# Mutants of a nanobody designed against a BrnT family toxin

Target, a BrnT family toxin from Betaproteobacteria: MKYEFDPVKNASNIIKHGLSLEDAQWLEWETAYILEDTRKAYPERRYQALGLIEERLHMLVFCMPDSQTIRVISLRKANRREVKIYAENS

Starting nanobody, numbered sequentially along the chain: EVQLVESGGGLVQPGGSLTLSCAASGFTLEGKFTAWYRQAPGKKRELVAGIILDGMTYYMDSVKGRFTISRDNAKNSVYLQMNSLRAEDTAVYYCATTISREYASVKREASYDLWGQGTLVTVSS

Predicted structure:
């Protein structure tokens, strides 16, 4: 699985959330909860993942340009509501 | 009506190969979580392999390198290529997908809310 991101979005993500988009490569996909992001009419299919990075729950927004590539759009620690959703669905 | 139909099970010798097929009707598999599960006699049903989103794949450790899951979106079908089969692979194999869940996880059996009837794979001399 390849990970890619826009360097401009990475800089913005570090300013906003204190996290590099590079850290998305460590997300535990097997235990992640994923849904399609339909909040807007995006030009490509977007997904939200609630998944663990180093035992801390994170929210990852991403798309898949192909079956072996994840384009990372944003990454942050999960909030209290998201932690509750993750716990209730496990 | 929505359904999944498995086919391709049968009797095979150890070291042999089989291809299982799972055809979906009434809905589209693309973008969904689809998985193969298996249940051996006297055992709990277990995840074998999954294909999710735009083609991300997962395998249980004991089948890695031997089994390959794939999806053909034009045929609306998912396949499990099983090579180097062993006696412990003997089980009823089920195709399962998520069709009504807002959140889904590849490893969480409860995420899969549509299941096929199963196809028997027997690995024996």
């Amino acid at each position: 699985m390849k990970y890619e991101f826009d360097p401009v979005k990475n800089a913005s993500n570090i300013i906003k959330h204190g996290l590099s988009l590079e850290d998305a490569q460590w997300l535990e996909w097997e235990t992640a909860y994923i849904l399609e992001d339909t909040r807007k009419a995006y030009p490509e299919r977007r997904y939200q993942a609630l998944g663990l990075i180093e035992e801390r729950l994170h929210m990852l927004v991403f798309c898949m340009p192909d079956s072996q590539t994840i384009r990372v759009i944003s990454l942050r620690k999960a909030n209290r509501r998201e932690v509750k959703i993750y716990a209730e669905n496990s | 009506e929505v359904q999944l139909v498995e086919s391709g099970g049968g009797l095979v010798q150890p070291g042999g190969s089989l291809t299982l097929s799972c055809a979906a009707s009434g809905f589209t598999l693309e973008g969904k979580f689809t998985a193969w599960y298996r249940q051996a006699p006297g055992k709990k049903r277990e995840l074998v392999a999954g294909i999710i989103l735009d083609g991300m794949t997962y395998y249980m450790d004991s089948v890695k390198g031997r089994f390959t899951i794939s999806r053909d979106n034009a045929k609306n079908s998912v396949y499990l290529q099983m090579n180097s089969l062993r006696a412990e692979d003997t089980a009823v194999y089920y195709c399962a997908t998520t069709i009504s869940r807002e959140y889904a996880s590849v490893k969480r059996e409860a995420s899969y809310d549509l299941w096929g009837q199963g196809t028997l794979v027997t690995v024996s001399s």

All structures and binding outcomes are predictions drawn from a modeled interface, not measurements.

## R108M

In the starting design, which was the initial reference, CDR3 residue Arg108 lay against target Tyr33 and Asn89, hydrogen bonding to the former and to the backbone of the latter. With R108M, the binder's predicted hold on the target was unchanged, and the reference was kept. Methionine touched only target Ser90, suggesting that the arginine's hydrogen bonds contributed little.

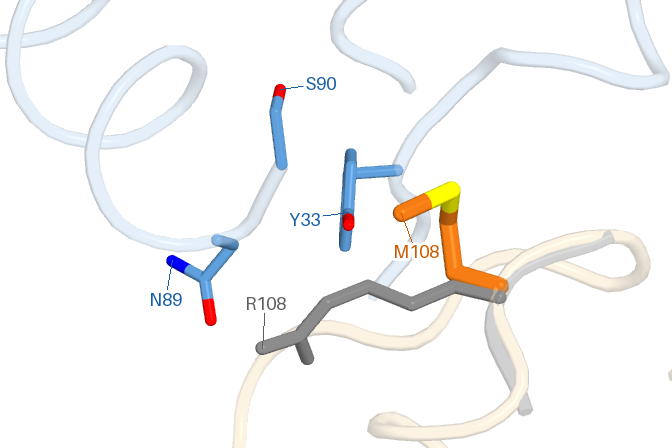
R108M with target Tyr33, Asn89 and Ser90, showing the old side chain in gray, the new one in orange and target residues in blue. The close-ups each come from a single predicted structure, whose polar contacts are dashed; some don't hold up in repeat predictions, and the text doesn't count them.

## L53W

Leu53 in CDR2 sat among target Ile34, Tyr47, Phe62 and Met64. Of the reference and the L53W mutant, the better predicted binder was by far the reference. The tryptophan could not be placed reliably, possibly because this hydrophobic patch had no room for an indole.

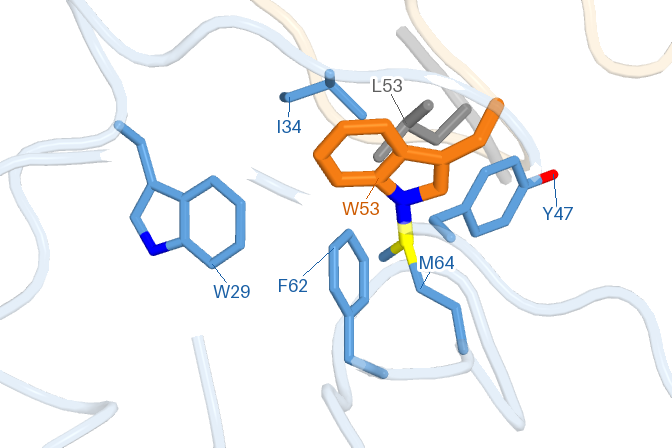
L53W with target Trp29, Ile34, Tyr47, Phe62 and Met64.

## S105D

Ser105 in CDR3 hydrogen bonded to the backbone of target Ala32 and touched target Tyr33. The complex bearing S105D was predicted to be much looser than the reference complex. Its modeled geometry was uncertain. Aspartate cannot donate a hydrogen bond as a hydroxyl does, and its charge may have been unfavorable so near the target backbone.

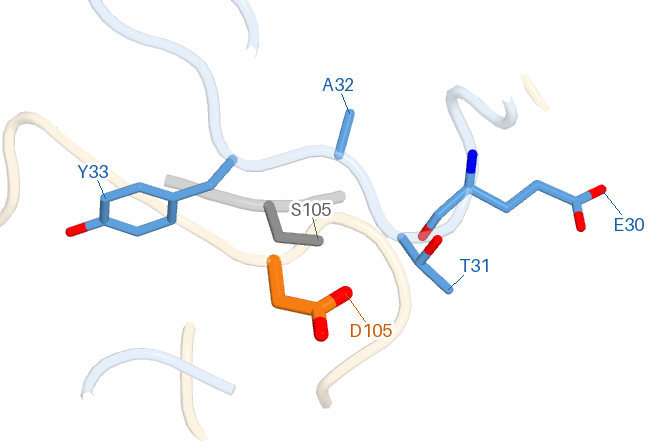
S105D with target Glu30, Thr31, Ala32 and Tyr33.

## F33Y

Binder Phe33, in CDR1, rested on target Ile34. With F33Y, the modeled hold on the target loosened relative to the reference. No dependable structure emerged, but the added hydroxyl may have been crowded or buried without a partner.

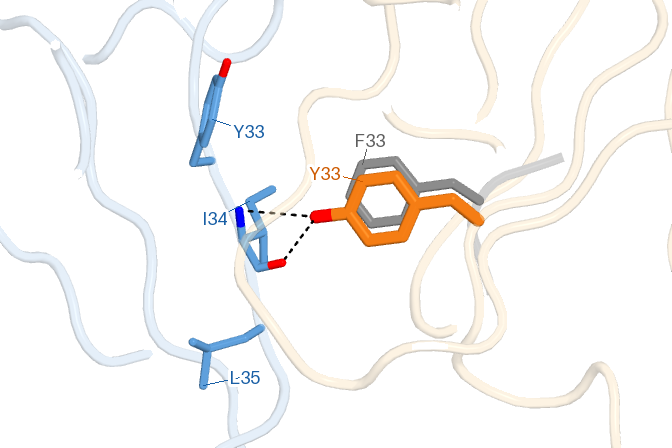
Binder mutation F33Y with target Tyr33, Ile34 and Leu35.

## D54T

Asp54 in CDR2 formed a salt bridge with target Arg45, hydrogen bonded to target Tyr47, and lay against that tyrosine and target Met64. Between the reference and the D54T mutant, neither was predicted to bind better, so Asp54 stayed.

Threonine lost the polar bonds but contacted target Tyr47, Phe62 and Met64. Binder Leu53 traded target Phe62 and Met64 for Leu35, binder Tyr58 left target Trp29, and binder Arg108 gained packing and a backbone hydrogen bond at target Ser90. These gains and losses may have canceled.

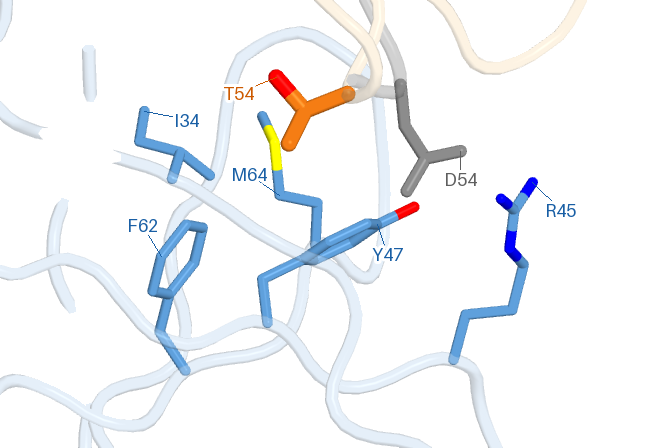
D54T with target Ile34, Arg45, Tyr47, Phe62 and Met64.

## Y103L

Tyr103 in CDR3 contacted target Tyr33, Leu35 and Ile85. The Y103L complex was computed to be about as tight as that of the reference, which was retained. Leucine kept target Tyr33 and Leu35 and met Asn89 instead of Ile85, while binder Tyr58 lost target Trp29. A smaller hydrophobic side chain apparently sufficed.

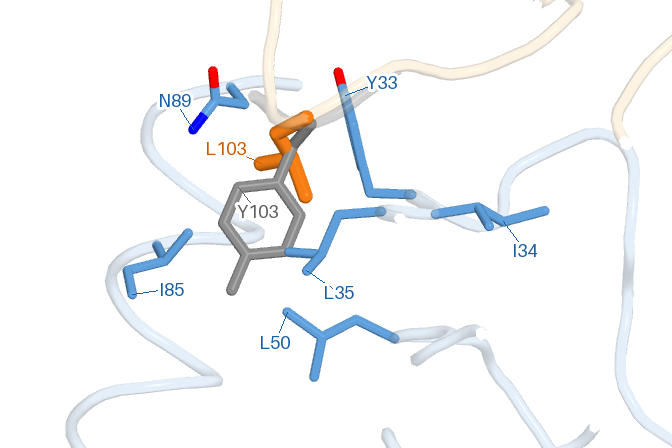
Y103L with target Tyr33, Leu35, Ile85 and Asn89.

## R108L

R108L removed the binder arginine that hydrogen bonded to target Tyr33 and the Asn89 backbone. The expected hold on the target stayed about the same, and the mutation was not adopted. Leucine only lay against target Tyr33, and binder Tyr103 gained contact with target Ile34. The polar bonds again appeared dispensable.

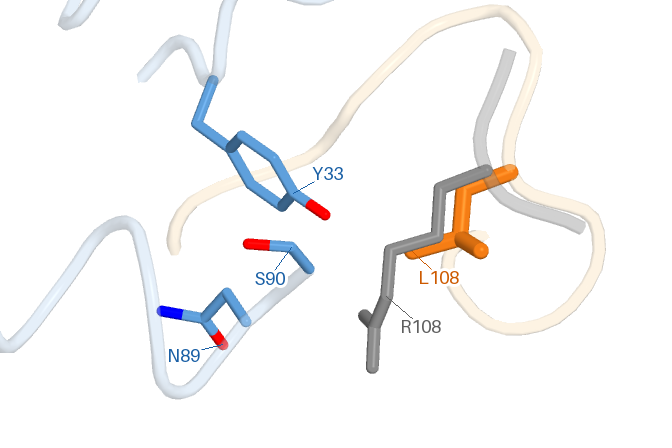
R108L with target Tyr33, Asn89 and Ser90.

## E30D

Binder Glu30, in CDR1, only grazed target Arg45. Of the reference and the E30D mutant, the better predicted binder was the mutant by a wide margin, and it became the reference. Aspartate formed a salt bridge with Arg45, and binder Tyr103 picked up target Ile34. Since the charge was conserved, the gain probably came from the shorter side chain positioning its carboxylate better against the arginine.

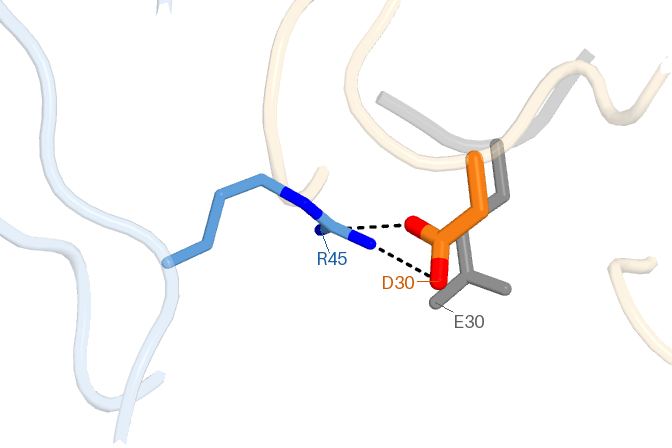
Binder mutation E30D with target Arg45.

## S105E

In the new reference, binder Ser105 touched target Tyr33 and hydrogen bonded to the backbone of target Glu30 and Ala32. The complex bearing S105E was predicted to be far looser. Glutamate, like aspartate, took no well-defined position, suggesting that this site suited a small neutral hydroxyl and disfavored larger, acidic groups.

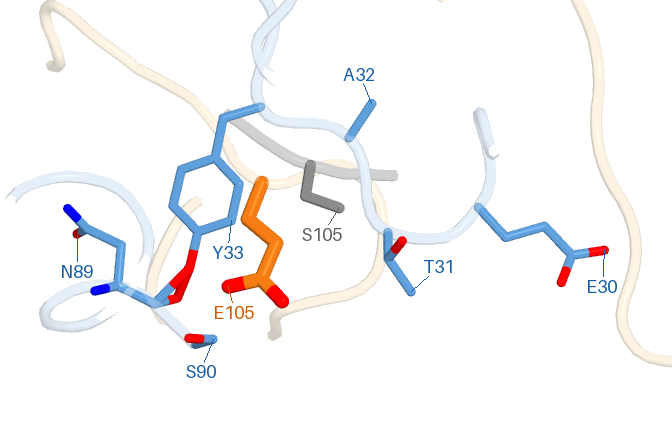
S105E with target Glu30, Thr31, Ala32 and Tyr33.

## A104F

Ala104 in CDR3 shared a main-chain hydrogen bond with target Ile34. With A104F, the predicted hold loosened greatly against the reference. That bond survived and binder Arg108 gained a hydrogen bond to target Asn89, but binder Ser105 lost its bond to the target Ala32 backbone. The bulky ring may have disturbed how the loop sat against the target.

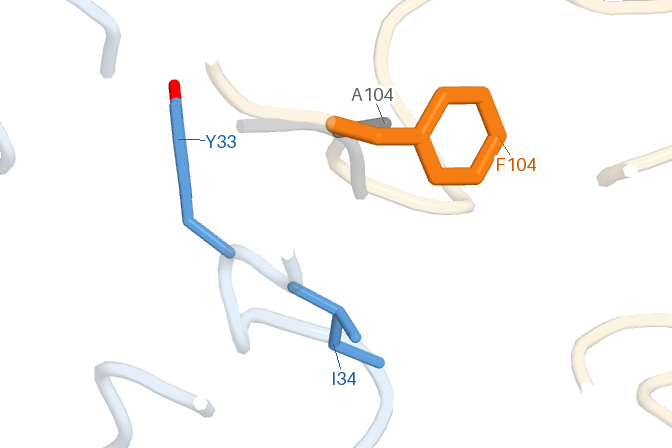
A104F with target Tyr33 and Ile34.

## I52W

Ile52 in CDR2 made only marginal contact with target Ile34. Compared with the I52W mutant, the reference was predicted to be much the better binder. Tryptophan merely brushed target Trp29 and Ile34, and binder Asp54 lost its packing against target Tyr47. These small changes did not explain so large an effect, although crowding within the binder was possible.

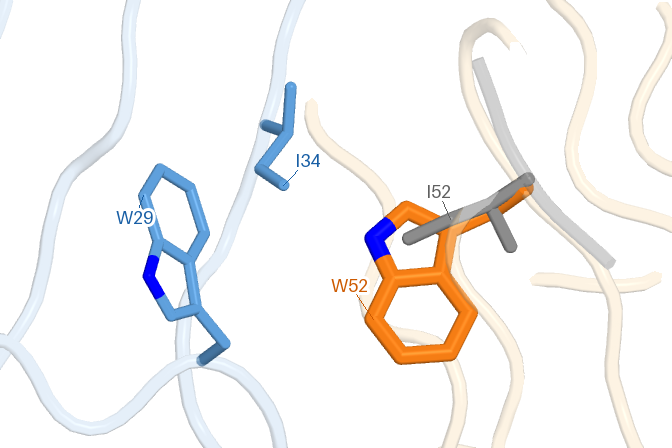
I52W with target Trp29 and Ile34.

## L53I

L53I changed the branching of the binder leucine that contacted target Ile34, Tyr47, Phe62 and Met64. The resulting complex was expected to be far looser than the reference complex. Isoleucine lost Ile34 but kept the rest. Together with L53W, this suggested that the patch required leucine's shape as well as its hydrophobicity.

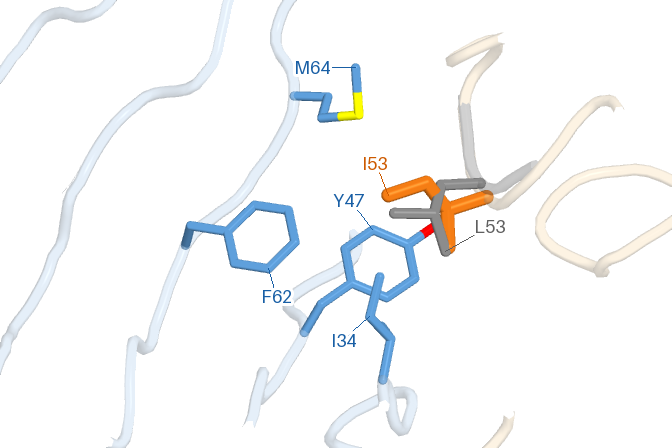
L53I with target Ile34, Tyr47, Phe62 and Met64.

## R108N

Binder Arg108 still contacted and hydrogen bonded to target Tyr33 and Asn89. With R108N, the computed hold was essentially unchanged, and the reference stood. Asparagine preserved the hydrogen bonds and the packing against Tyr33, though not against Asn89. Neither length nor positive charge seemed necessary here.

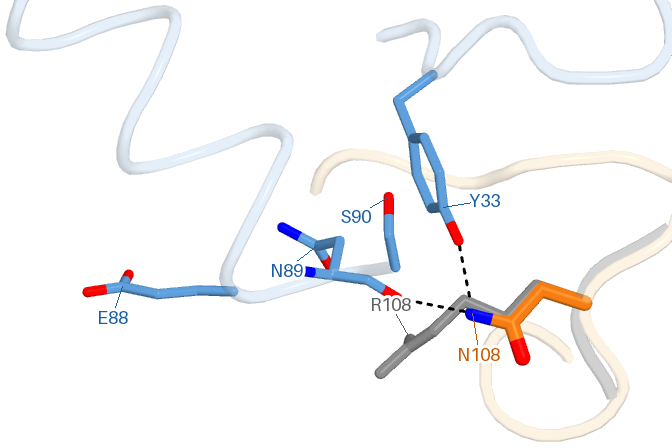
R108N with target Tyr33, Glu88, Asn89 and Ser90.

## Y58L

Tyr58 in CDR2 lay across target Trp29 and Glu30. Of the reference and the Y58L mutant, neither was the better predicted binder, and tyrosine was kept. Leucine scarcely reached either residue, which implied that the ring's contacts added little.

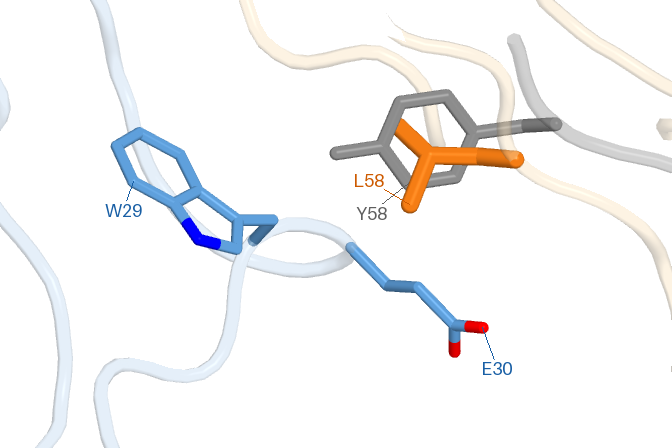
Y58L with target Trp29 and Glu30.

## Y103W

In the E30D reference, binder Tyr103 contacted target Tyr33, Ile34, Leu35, Leu50 and Ile85. The complex bearing Y103W was predicted to be tighter, and E30D/Y103W became the reference. Tryptophan kept all these contacts and also reached target Gln48. Although leucine had earlier matched tyrosine, the broader indole probably covered this mostly hydrophobic surface more fully than either.

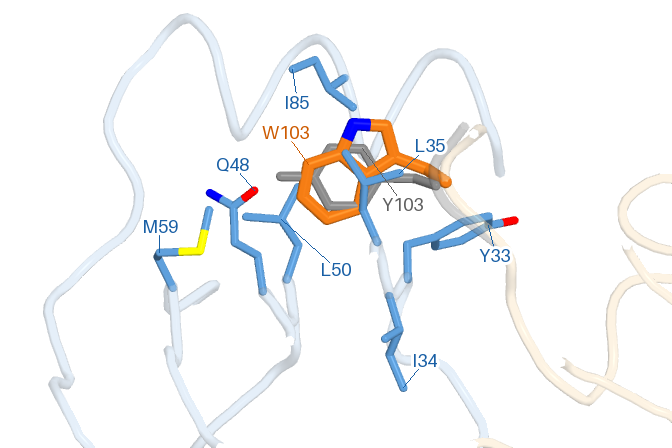
Y103W with target Tyr33, Ile34, Leu35, Gln48, Leu50, Met59 and Ile85.

## R108N on the E30D/Y103W background

With Trp103 in place, binder Arg108 retained its packing and hydrogen bonds at target Tyr33 and Asn89. R108N left the predicted hold about the same and was not carried forward. Asparagine kept the hydrogen bonds but lost the packing, consistent with a tolerant position.

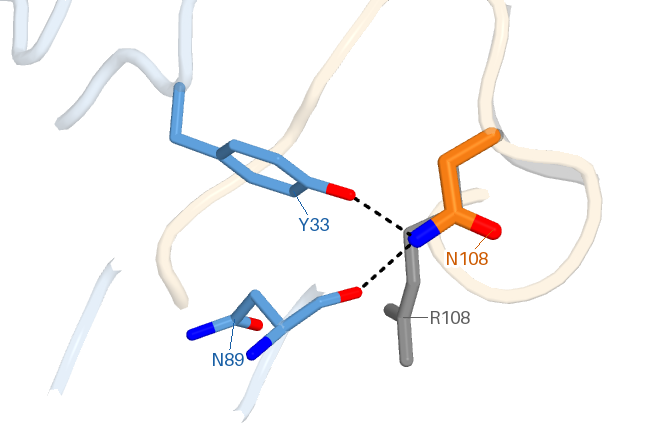
R108N with target Tyr33 and Asn89.

## M56Y

Met56 in CDR2 nestled against target Met1, Trp29 and Met64. Of the reference and the M56Y mutant, the reference was modeled as by far the better binder. Tyrosine touched target Trp29 and Glu30 but left Met1 and Met64, and binder Arg108 lost its hydrogen bond to target Tyr33. The rigid ring probably could not fit where the flexible methionine had.

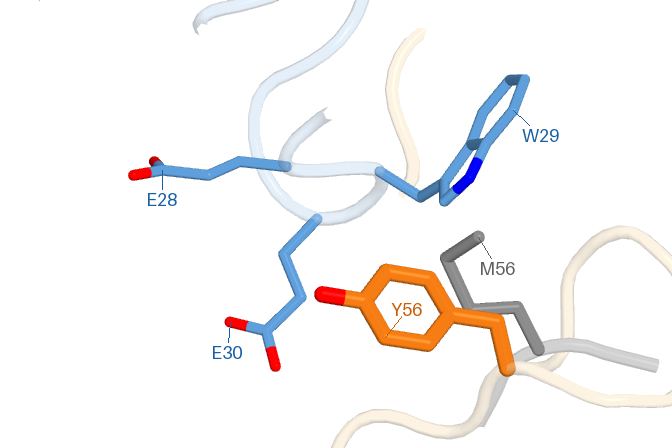
M56Y with target Glu28, Trp29 and Glu30, the old binder superimposed on the new pose.

## E102K

Glu102 in CDR3 made only glancing contact with target Ile34 and Leu35. The complex bearing E102K was expected to be tighter, and E30D/E102K/Y103W became the reference.

Lysine was equally peripheral. Binder Met56 gained target Ile70, while binder Arg108 gained target Ser90 and lost its bond to the Asn89 backbone. These contacts did not clearly explain the improvement, but the charge reversal may have suited acidic target residues such as Glu36.

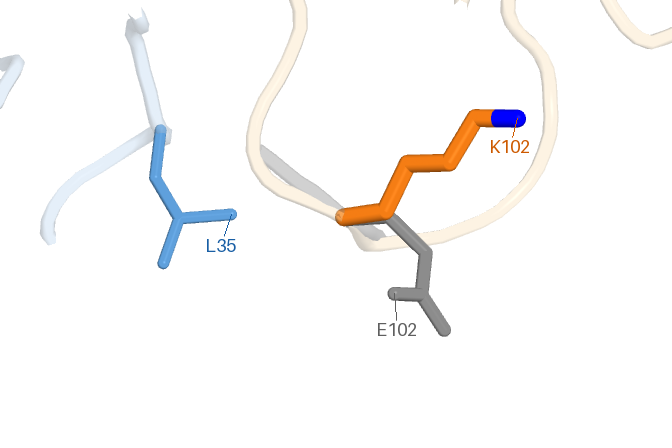
E102K with target Leu35.

## R101Y

Arg101 in CDR3 lay against target Leu35 and hydrogen bonded to target Thr38 and the Glu36 backbone. With R101Y, the predicted hold was unchanged, and the reference was kept. Tyrosine reproduced these interactions and added packing against Glu36, so the arginine's charge appeared unnecessary.

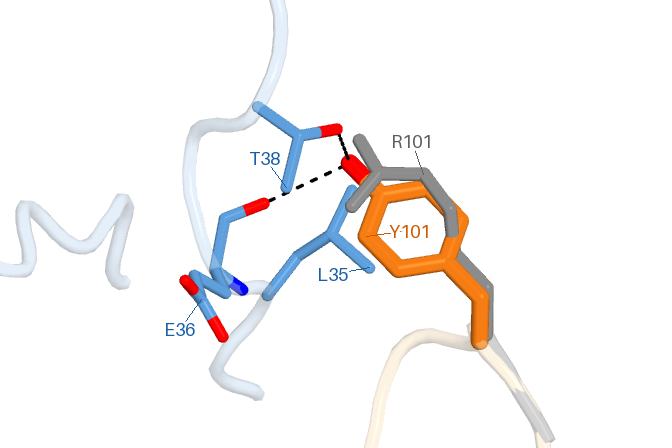
R101Y with target Leu35, Glu36 and Thr38.

## E30D/E102K/Y103W

The best design overall carried E30D/E102K/Y103W. It was predicted to bind far better than the starting nanobody, and its interface was modeled with confidence.

Final sequence: EVQLVESGGGLVQPGGSLTLSCAASGFTLDGKFTAWYRQAPGKKRELVAGIILDGMTYYMDSVKGRFTISRDNAKNSVYLQMNSLRAEDTAVYYCATTISRKWASVKREASYDLWGQGTLVTVSS

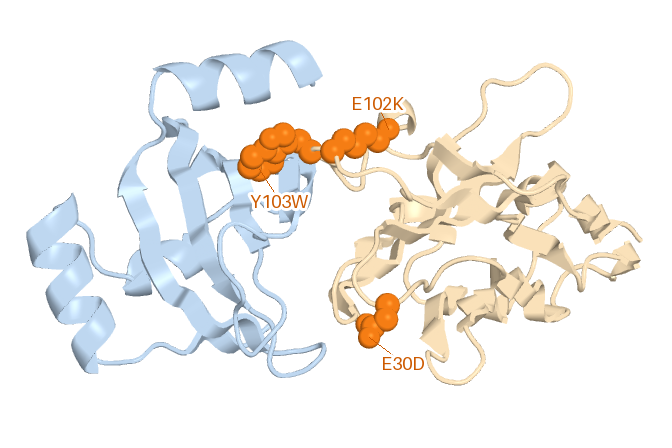
The final complex, with the target in pale blue, the binder in pale orange and side chains that differ from the start as orange spheres.

The predictions favored a binder that covered the target's hydrophobic strand residues with closely fitting side chains. These were Phe33 against target Ile34, Leu53 among target Ile34, Tyr47, Phe62 and Met64, a flexible Met56 near target Trp29 and Met64, and a broad Trp103 over target Tyr33, Leu35 and Leu50. They also favored small residues, Ala104 and Ser105, where CDR3 hydrogen bonded to the target backbone, a short acidic Asp30 facing target Arg45, and lysine over glutamate at binder position 102.

Binder positions 54, 58, 101 and 108 tolerated the substitutions tried, despite their contacts. The predictions disfavored bulky aromatics at binder positions 52, 53, 56 and 104, isoleucine at 53, an added hydroxyl at 33 and acidic side chains at 105.